# Two helices on a phage protein: a residue-by-residue walk-through

The target is a phage head morphogenesis domain-containing protein from Gammaproteobacteria; the sequence shown may be one domain of it. Proteins of this family help assemble the viral capsid. The binder is a minibinder of 63 residues.

Target sequence: MSLFGRFLKGKSESGATAEQPPQASKSSIPVVKGDFSRVTEAVKADLWQAIVQTEDIPAESAEFVYEVALRTAVSGNLYEMAEALKSLGIQKQRATDLCRWLPRRAKSLISRDERIKLGLTEAIWVYSGAPCMANPSDGESKSRDEAHRLANGQKFNIADGLALNGKNTWPGYEQDCKCSSKSVLPF

Starting binder sequence: SSPEEQKMKRELLEELVYSLKEQMKSTGDPDEQEELKKKFMNWAKDNGYDPKEVESMMKEVLN

Predicted structure:
Amino acid sequence: MSLFGRFLKGKSESGATAEQPPQASKSSIPVVKGDFSRVTEAVKADLWQAIVQTEDIPAESAEFVYEVALRTAVSGNLYEMAEALKSLGIQKQRATDLCRWLPRRAKSLISRDERIKLGLTEAIWVYSGAPCMANPSDGESKSRDEAHRLANGQKFNIADGLALNGKNTWPGYEQDCKCSSKSVLPF
Amino acid sequence: SSPEEQKMKRELLEELVYSLKEQMKSTGDPDEQEELKKKFMNWAKDNGYDPKEVESMMKEVLN
């Protein structure tokens, strides 16, 4: 059985002479049928990497999940994503979490890119009042939510994101994030 | 353009008009407020928004 649709660590080169660079820079991002012209290659790459790095998603299903998540990010129809994840045998609660997160992660960056096209450079972080956590008894989740709560009102560069817990992020980008932003006018 | 795309554009316009409202509040000078509204209209036109839609949204939000 070929690993149809699966992203595999393949040979970096075959039949060639001397050393060859790894194929890491080649497009390993699956091609998805449909109109995704408003989704940049950077957003597609981010979504693909998030899926590849998610241990609960079988490697042989990664391309299928990517296709569905990308379509869901554009359409807003979570039902298709939920059905797709259920068909893969992922635990129900985890499938629900991924169904909410993966399309929202992509949509967060799509929204960022659309604002950049309009010449917006800055936004103000807004904490919704709803905790950015799935499990209130998890101390790490509480610390993450507290960082998002304390970010409320902070101005940040839309392209760079806001540095929270040692990494740059955007409203709605991380799993369970319910934050939003207010745009700063460019004049 | 798709219904989803049009909805996103309208939601973004509304967000930006609320941002204009907040910026106008930070100045008490009526002449500066009128200048901000003119800049907003020109910016929106330059970025492909329908002037009638922009005016309608501004009237609705800025009352």
């Amino acid at each position: 059985m070929s690993l149809f649709g699966r992203f595999l660590k393949g040979k970096s080169e075959s039949g060639a002479t001397a050393e060859q660079p790894p194929q890491a820079s080649k497009s390993s991002i699956p091609v998805v049928k449909g109109d995704f012209s408003r989704v940049t290659e950077a957003v597609k790459a981010d979504l693909w990497q998030a899926i590849v790095q998610t241990e609960d998603i079988p490697a042989e299903s990664a391309e299928f999940v990517y296709e569905v998540a990308l379509r869901t990010a554009v359409s807003g129809n979570l039902y298709e994503m939920a059905e797709a994840l259920k068909s893969l045998g992922i635990q129900k609660q985890r499938a629900t979490d991924l169904c909410r997160w993966l399309p929202r992660r992509a949509k967060s960056l799509i929204s960022r890119d659309e604002r950049i096209k309009l010449g917006l450079t800055e936004a103000i972080w807004v904490y919704s009042g709803a905790p950015c956590m799935a499990n209130p008894s998890d101390g790490e989740s509480k610390s993450r939510d507290e960082a998002h709560r304390l970010a409320n009102g902070q101005k940040f560069n839309i392209a760079d994101g806001l540095a929270l817990n040692g990494k740059n992020t955007w409203p709605g980008y991380e799993q369970d994030c319910k934050c939003s932003s207010k745009s700063v006018l460019p004049f | 353009s798709s219904p989803e795309e049009q909805k996103m554009k309208r939601e973004l316009l509304e967000e930006l008009v609320y941002s204009l409202k907040e910026q106008m509040k930070s100045t008490g000078d009526p002449d500066e407020q009128e200048e901000l509204k003119k800049k907003f209209m020109n910016w929106a036109k330059d970025n492909g928004y329908d002037p009638k839609e922009v005016e309608s949204m501004m009237k609705e939000v800025l009352n």

The site on the target mixes grease and charge. L118, L120, L185, P186 and F187 offer hydrophobic surface, while R38, K107, R115 and K182 bring positive charge, with D35 and E114 as acidic neighbors. V74 and S75 sit on a helix at one edge.

The binder meets this site with two helices. On helix 1, L12, L16 and L20 pack on target residues R115, L118, L120 and L185, and E15 forms a salt bridge with R115. On helix 2, L36, K39, F40 and W43 gather around F187, with W43 also reaching L118 and P186.

Each step mutates the best design so far, and a variant replaces it only if it is predicted to bind better. All structures, and all gains, losses and ties, are computed estimates, not measurements.

## Step 1: E15F and L16V

Both mutations fall in the middle of helix 1. The model says that together they leave the interface about as strong as before, so the starting design stays the best so far.

E15 begins with a salt bridge to target R115 and an H-bond to S183. F15 gives up both and packs on R115, L118, L120 and S183 instead. L16 packs on L120 and L185; V16 packs on F187. The binder also settles in a different pose, so these are not simple swaps in place. A plausible reading is that new hydrophobic contact makes up for the lost charge pairing.

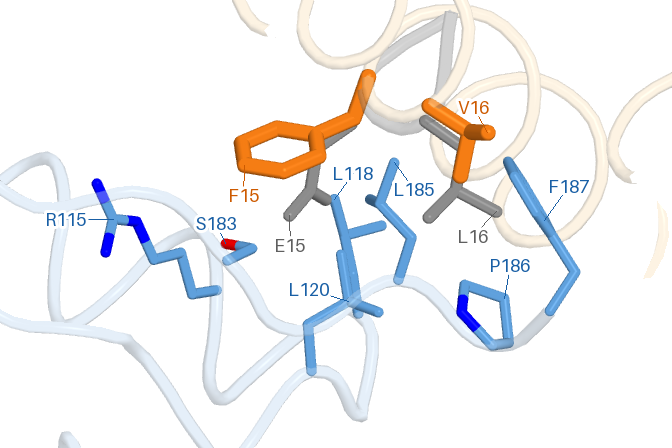
E15F and L16V near target residues R115, L118, L120, S183, L185, P186 and F187, with the old side chains gray, the new ones orange and the target's residues blue. Throughout, dashed lines are the polar contacts of just the one model drawn; the discussion ignores those that don't recur across predictions.

## Step 2: E15A, L20T and L36N

Two mutations are on helix 1 and the third, L36N, is on helix 2. One would expect this variant to bind far more weakly than the best design so far, which is kept.

In that design, E15 pairs with R115, L20 packs on L185 and L36 packs on F187. The variant has no reliably predicted pose, so its new contacts can't be read. The likely problem is that alanine has no charge to offer R115, while threonine and asparagine are poorer partners for greasy residues. The three effects can't be separated.

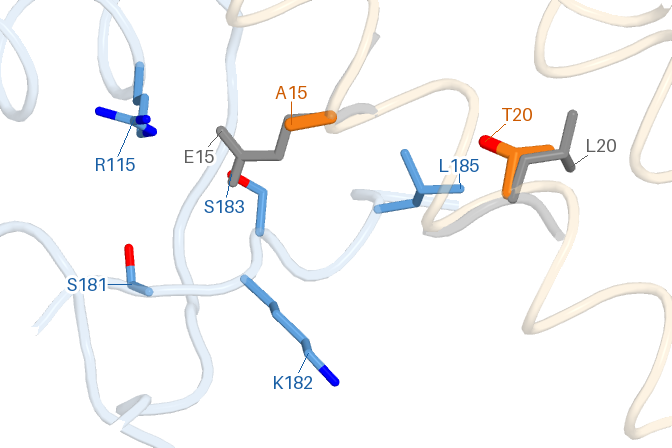
E15A and L20T, with the variant laid onto the earlier design's pose, near target residues R115, S181, K182, S183 and L185.

## Step 3: L12N, L16K and L20F

All three mutations lie along the face of helix 1 that meets the target. A quick pass suggests they hurt predicted binding badly, and the variant is dropped.

L12 packs on R115 and L118, L16 on L120 and L185, and L20 on L185. Again the model can't place the variant with confidence. Asparagine and lysine put polarity and charge where leucines met a largely hydrophobic surface, which probably accounts for some of the loss. What L20F contributes is unclear.

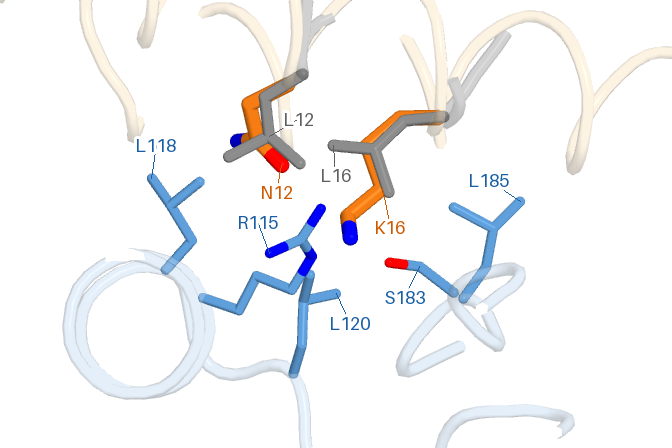
L12N and L16K, with the variant laid onto the earlier design's pose, near target residues R115, L118, L120, S183 and L185.

## Step 4: E4Q, Q23W and F40L

E4 and Q23 are near opposite ends of helix 1, and F40 is on helix 2. Compared with the best design so far, the variant's computed binding is judged about equivalent, so nothing is carried forward.

E4 only grazes V74 and S75; Q4 packs on V74. Q23 makes an H-bond to the backbone of F187, which W23 replaces with packing on L185 and F187. F40 packs on those same two residues, whereas L40 keeps only F187. W43 also loses its contact with F187. Hydrophobic contact gained at position 23 may offset what is lost on helix 2.

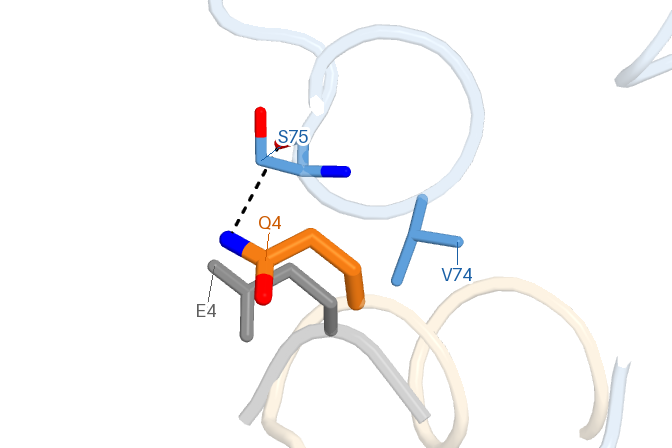
E4Q near target residues V74 and S75.

## Step 5: E4K, E5L and L36M

Two neighbors at the start of helix 1 change together with L36 on helix 2. My guess, following the model, is that this trio weakens binding, so the best design so far stands.

K4 packs on S75. E5 has only slight contact with R38, while L5 packs on D35 and R38, and its backbone H-bonds to R38. On helix 2, L36 packs on F187 but M36 hardly meets it. The weaker hold on F187 may matter more than the added contacts near R38, though no single mutation can be blamed.

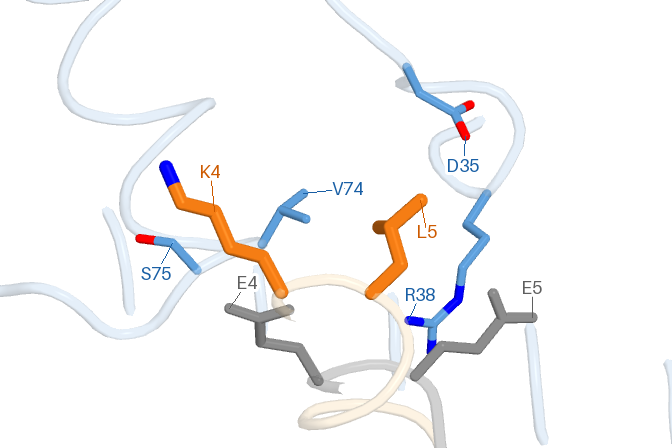
E4K and E5L near target residues D35, R38, V74 and S75.

## Step 6: L16K and K39Y

One mutation is in the middle of helix 1, the other on helix 2. The model says the pair weakens the interface severely, and the best design so far is unchanged.

L16 packs on L120 and L185, and K39 packs on F187. No dependable pose emerges for the variant, so the fate of those contacts is unknown. A charged lysine is a poor match for two target leucines, a likely part of the trouble. Whether tyrosine at position 39 is harmful can't be told from this pair.

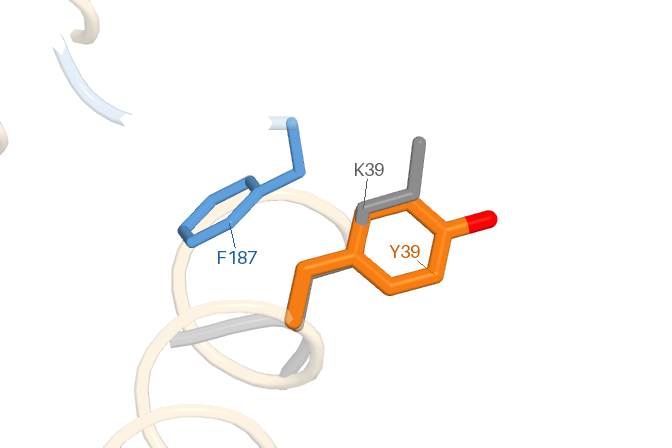
K39Y, with the variant laid onto the earlier design's pose, near target residue F187.

## Step 7: L20F, Q23R and F40P

L20 and Q23 are on helix 1, and F40 is inside helix 2. One would expect this variant to bind far more weakly than the best design so far, and it is set aside.

L20 packs on L185, Q23 H-bonds to the backbone of F187, and F40 packs on both of those target residues. The variant's placement is too uncertain to show what replaces them. Proline is the likeliest culprit, because it disrupts helices and also removes an aromatic side chain, but the other two mutations may contribute.

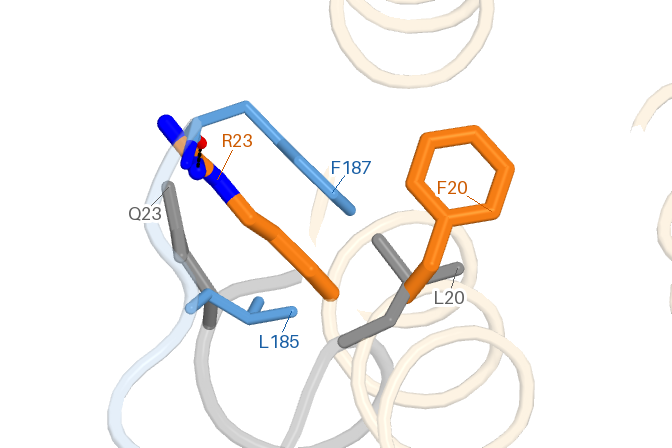
L20F and Q23R near target residues L185 and F187.

## Step 8: K7R and W43F

K7 is near the start of helix 1, and W43 is on helix 2. A quick pass suggests the pair helps predicted binding, so this variant becomes the best design so far.

K7 has no steady contact with the target. R7 H-bonds to the backbone of V74 and S75, despite sitting near the like-charged K107. W43 packs on L118, P186 and F187 and H-bonds to the backbone of L118. F43 loses that H-bond but keeps the packing and adds L120. E22 now packs on K182, while L16 loses L120. Arginine's new H-bonds and phenylalanine's wholly hydrophobic contact may both help; the shares can't be divided.

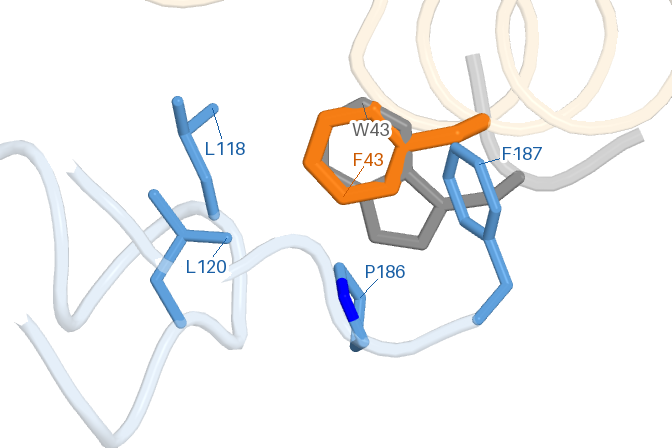
W43F near target residues L118, L120, P186 and F187.

## Step 9: S19V, F40S and F43I

S19 is on helix 1, with F40 and F43 together on helix 2. Against the new best design so far, the variant's computed binding is judged far worse, so it goes no further.

S19 H-bonds to the backbone of S183 and packs on L185; V19 packs on both. F40 packs on L185 and F187, but S40 hardly reaches them. I43 still packs on L118, P186 and F187 but loses L120. The likely weak point is helix 2, where small, polar serine can't fill the space of an aromatic ring.

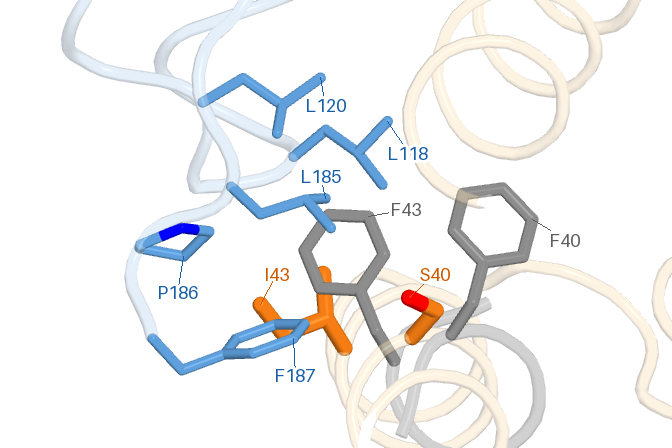
F40S and F43I near target residues L118, L120, L185, P186 and F187.

## Step 10: E4D, Q23M and S26R

All three mutations are on helix 1. My guess, again following the model, is that they strengthen binding, and the variant becomes the best design so far.

D4 packs on V74 and S75 just as E4 did. Q23 makes an H-bond to the backbone of F187; M23 trades it for packing on L185 and F187. Position 26 has no steady contact with the target before or after. L16 gains L185 as L20 loses it. The clearest change at the interface is methionine's hydrophobic contact, which may explain the gain, though the mutations are not tested apart.

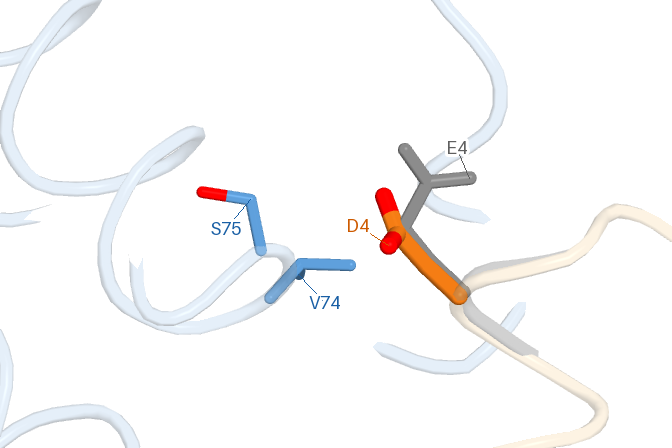
E4D near target residues V74 and S75.

## Step 11: E5S and E15D

Both mutations shorten an acidic side chain's position on helix 1, and E5S also removes the charge. The model says they leave the interface about as strong as before, so the best design so far remains.

E5 packs on R38 but lies near D35, a like charge. S5 keeps the R38 contact, and nearby S2 now packs on D35 and H-bonds to it. D15 keeps the salt bridge to R115 and adds an H-bond to S183. These extra polar contacts bring no predicted gain, and the contacts don't show why.

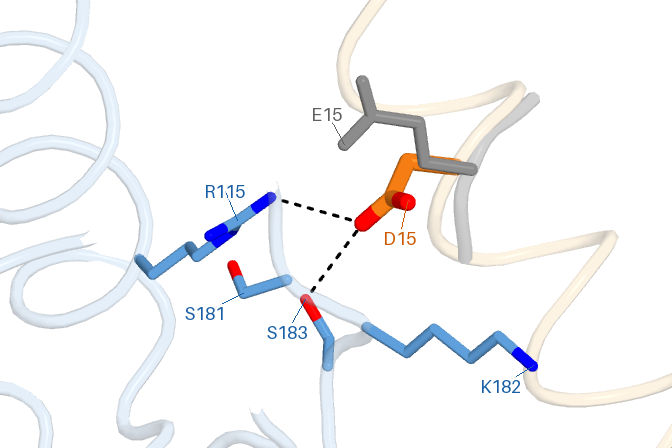
E15D near target residues R115, S181, K182 and S183.

## Step 12: K9E and S19A

Both mutations are on helix 1. One would expect the variant to bind about as tightly as the best design so far, which is therefore kept.

K9 packs on R38, while E9 scarcely meets it. S19 H-bonds to the backbone of S183 and packs on L185; A19 loses the H-bond but packs on both. Elsewhere, L12 loses R115, L16 loses L185, and E22 loses its packing on K182. With so much contact given up, a drop would be unsurprising, and the contacts don't explain why none is predicted.

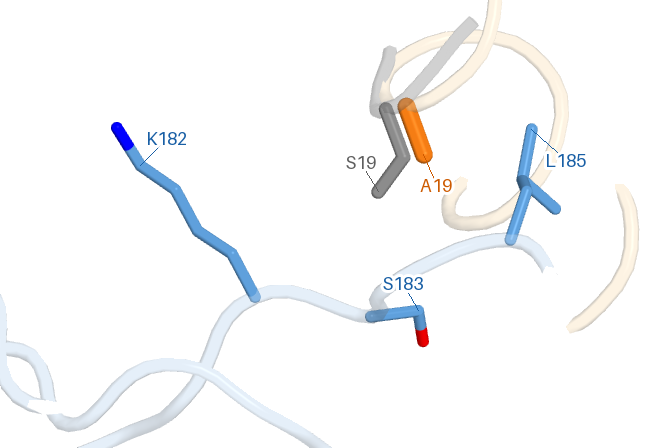
S19A near target residues K182, S183 and L185.

## Step 13: L12N, L20F and E22V

These three mutations are spread along helix 1. A quick pass suggests they hurt predicted binding badly, and the best design so far stays.

L12 packs on E114, R115 and L118; N12 only brushes E114. L20 has slight contact with L185, whereas F20 packs on L185 and F187. E22 forms a salt bridge with K182, and V22 keeps only packing there. The bulkier F20 gains contact, so the losses at positions 12 and 22 look like the more probable causes.

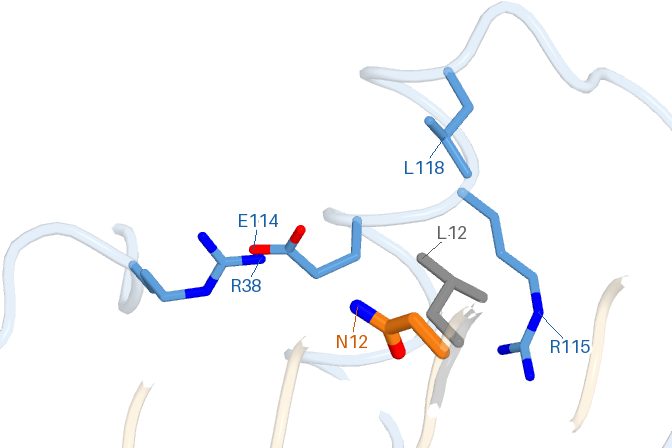
L12N near target residues R38, E114, R115 and L118.

## Step 14: E15D, S19G and F43R

Two mutations are on helix 1, and F43R is on helix 2. Compared with the best design so far, the variant's computed binding is judged far worse, and it is not adopted.

D15 keeps the salt bridge to R115 and adds an H-bond to S183. G19 has no side chain to H-bond with and barely meets S183 and L185. F43 packs on L118, L120, P186 and F187, while R43 only skims L118 and P186. Placing a charge in this greasy pocket is the likeliest cause, with S19G a possible contributor.

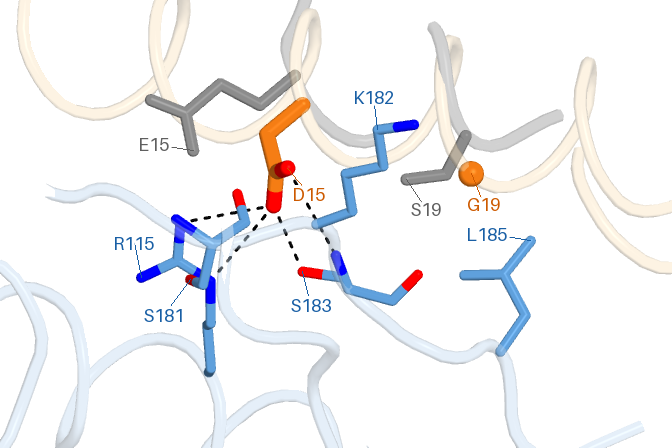
E15D and S19G near target residues R115, S181, K182, S183 and L185.

## Step 15: E5Q, L20A and E22M

All three mutations are on helix 1. My guess, in line with the model, is that they weaken binding, so the best design so far holds.

Q5 H-bonds to the backbone of D35 and packs on D35 and R38, more contact than E5 has. L20 barely meets L185, and neither does A20 do more. E22 packs on K182 and forms a salt bridge with it; uncharged M22 has no steady contact. Losing that charge pair is the most visible cost.

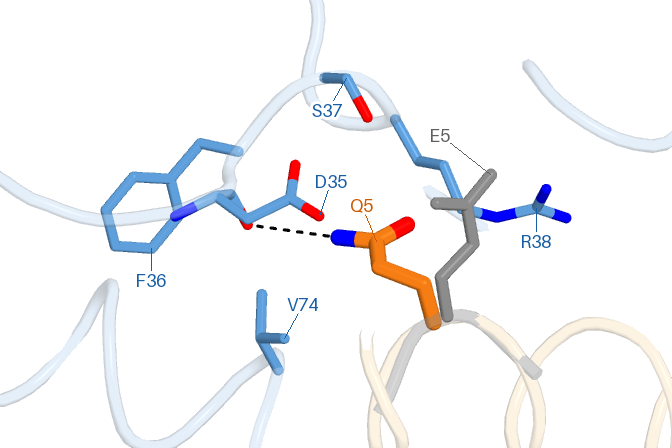
E5Q near target residues D35, F36, S37, R38 and V74.

## Step 16: K39W and F43I

Both mutations are on helix 2. The model says they weaken the interface severely, and the best design so far is retained.

K39 packs on F187, and F43 packs on L118, L120, P186 and F187. The variant's pose is not predicted reliably, so its contacts stay unknown. Isoleucine is hydrophobic but lacks the aromatic ring, which may cost contact at position 43. The part played by tryptophan is unclear.

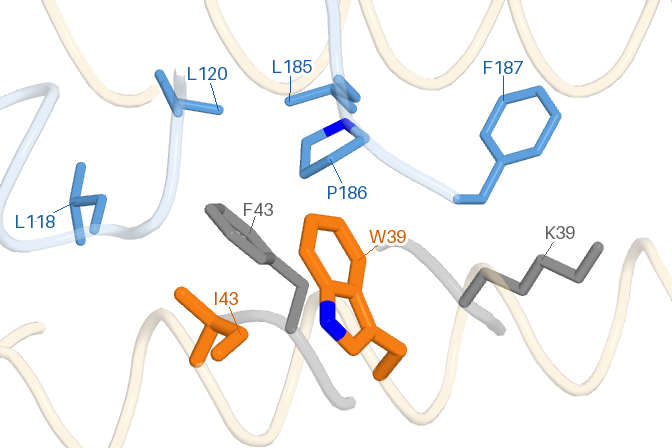
K39W and F43I near target residues L118, L120, L185, P186 and F187.

## Step 17: E5R and E22V

Both mutations replace an acidic residue on helix 1. One would expect the variant to bind more weakly than the best design so far, which stays in place.

E5 packs on R38 with like-charged D35 close by. R5 forms a salt bridge with D35 but now sits near R38, another like charge. E22 loses both its packing and its salt bridge with K182, since V22 has no steady contact. The loss at position 22 may outweigh the mixed change at position 5.

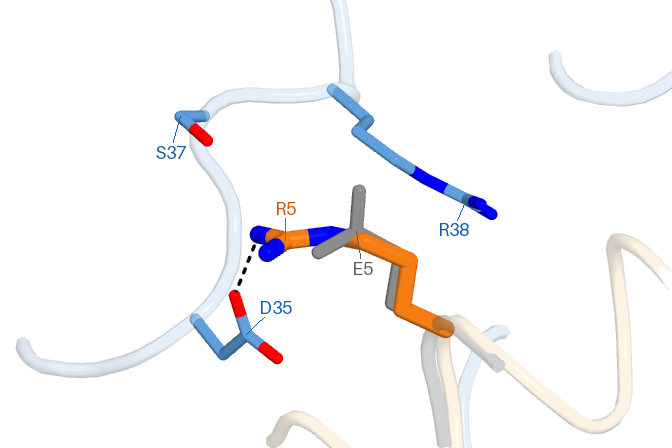
E5R near target residues D35, S37 and R38.

## Step 18: L20Y and F40K

L20 is on helix 1 and F40 on helix 2. A quick pass suggests the pair hurts predicted binding badly, so it is not carried forward.

L20 has only slight contact with L185, while F40 packs on L185 and F187. The model finds no convincing pose for the variant. A charged lysine in place of an aromatic ring between two hydrophobic residues is the likelier problem, though L20Y may add to it.

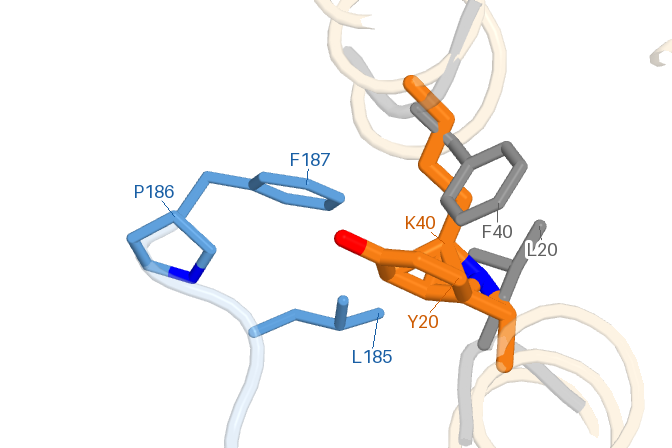
L20Y and F40K, with the variant laid onto the earlier design's pose, near target residues L185, P186 and F187.

## The best design overall

The best design is the one from step 10. It carries E4D, K7R, Q23M, S26R and W43F, and is predicted to bind far better than the starting design.

Final binder sequence: SSPDEQRMKRELLEELVYSLKEMMKRTGDPDEQEELKKKFMNFAKDNGYDPKEVESMMKEVLN

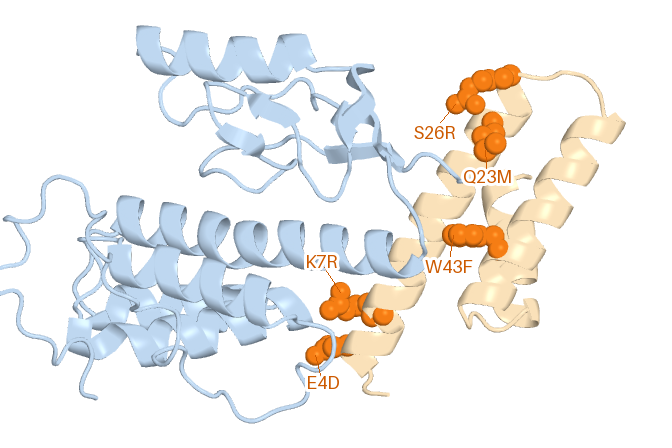
The whole final complex, with the target pale blue, the binder pale orange, and the side chains that differ from the start shown as orange spheres.

## What this target wants from a binder

The predictions favor a hydrophobic core on both helices. On helix 2, position 43 calls for a large aromatic: phenylalanine is part of a winning pair, while every set with isoleucine or arginine there fares far worse. Position 40 also favors bulk and grease. Leucine is tolerated in one set, but serine, proline and lysine all appear in sets that fail badly. Leucine at position 36 is the safer choice for meeting F187.

On helix 1, L12 and L16 are best left hydrophobic, since asparagine at 12 and lysine at 16 appear only in far weaker variants. L20 is best kept too, although its slight contact in the final design doesn't explain why. At position 23, methionine suits L185 and F187 and belongs to a winning set.

Around this core, charge should match the target. An acid at position 15 can pair with R115, and aspartate serves about as well as glutamate in step 11. E22 pairs with K182, and every set that replaces it is predicted to be weaker. R7 reaches the backbone of V74 and S75. Position 19 can apparently lose its H-bond, as S19A shows no predicted cost alongside K9E.

Above all, avoid putting charged or small polar residues against L118, L120, L185 and F187. Most of these mutations were tested in company, so each lesson is a lead to test singly, not a settled rule.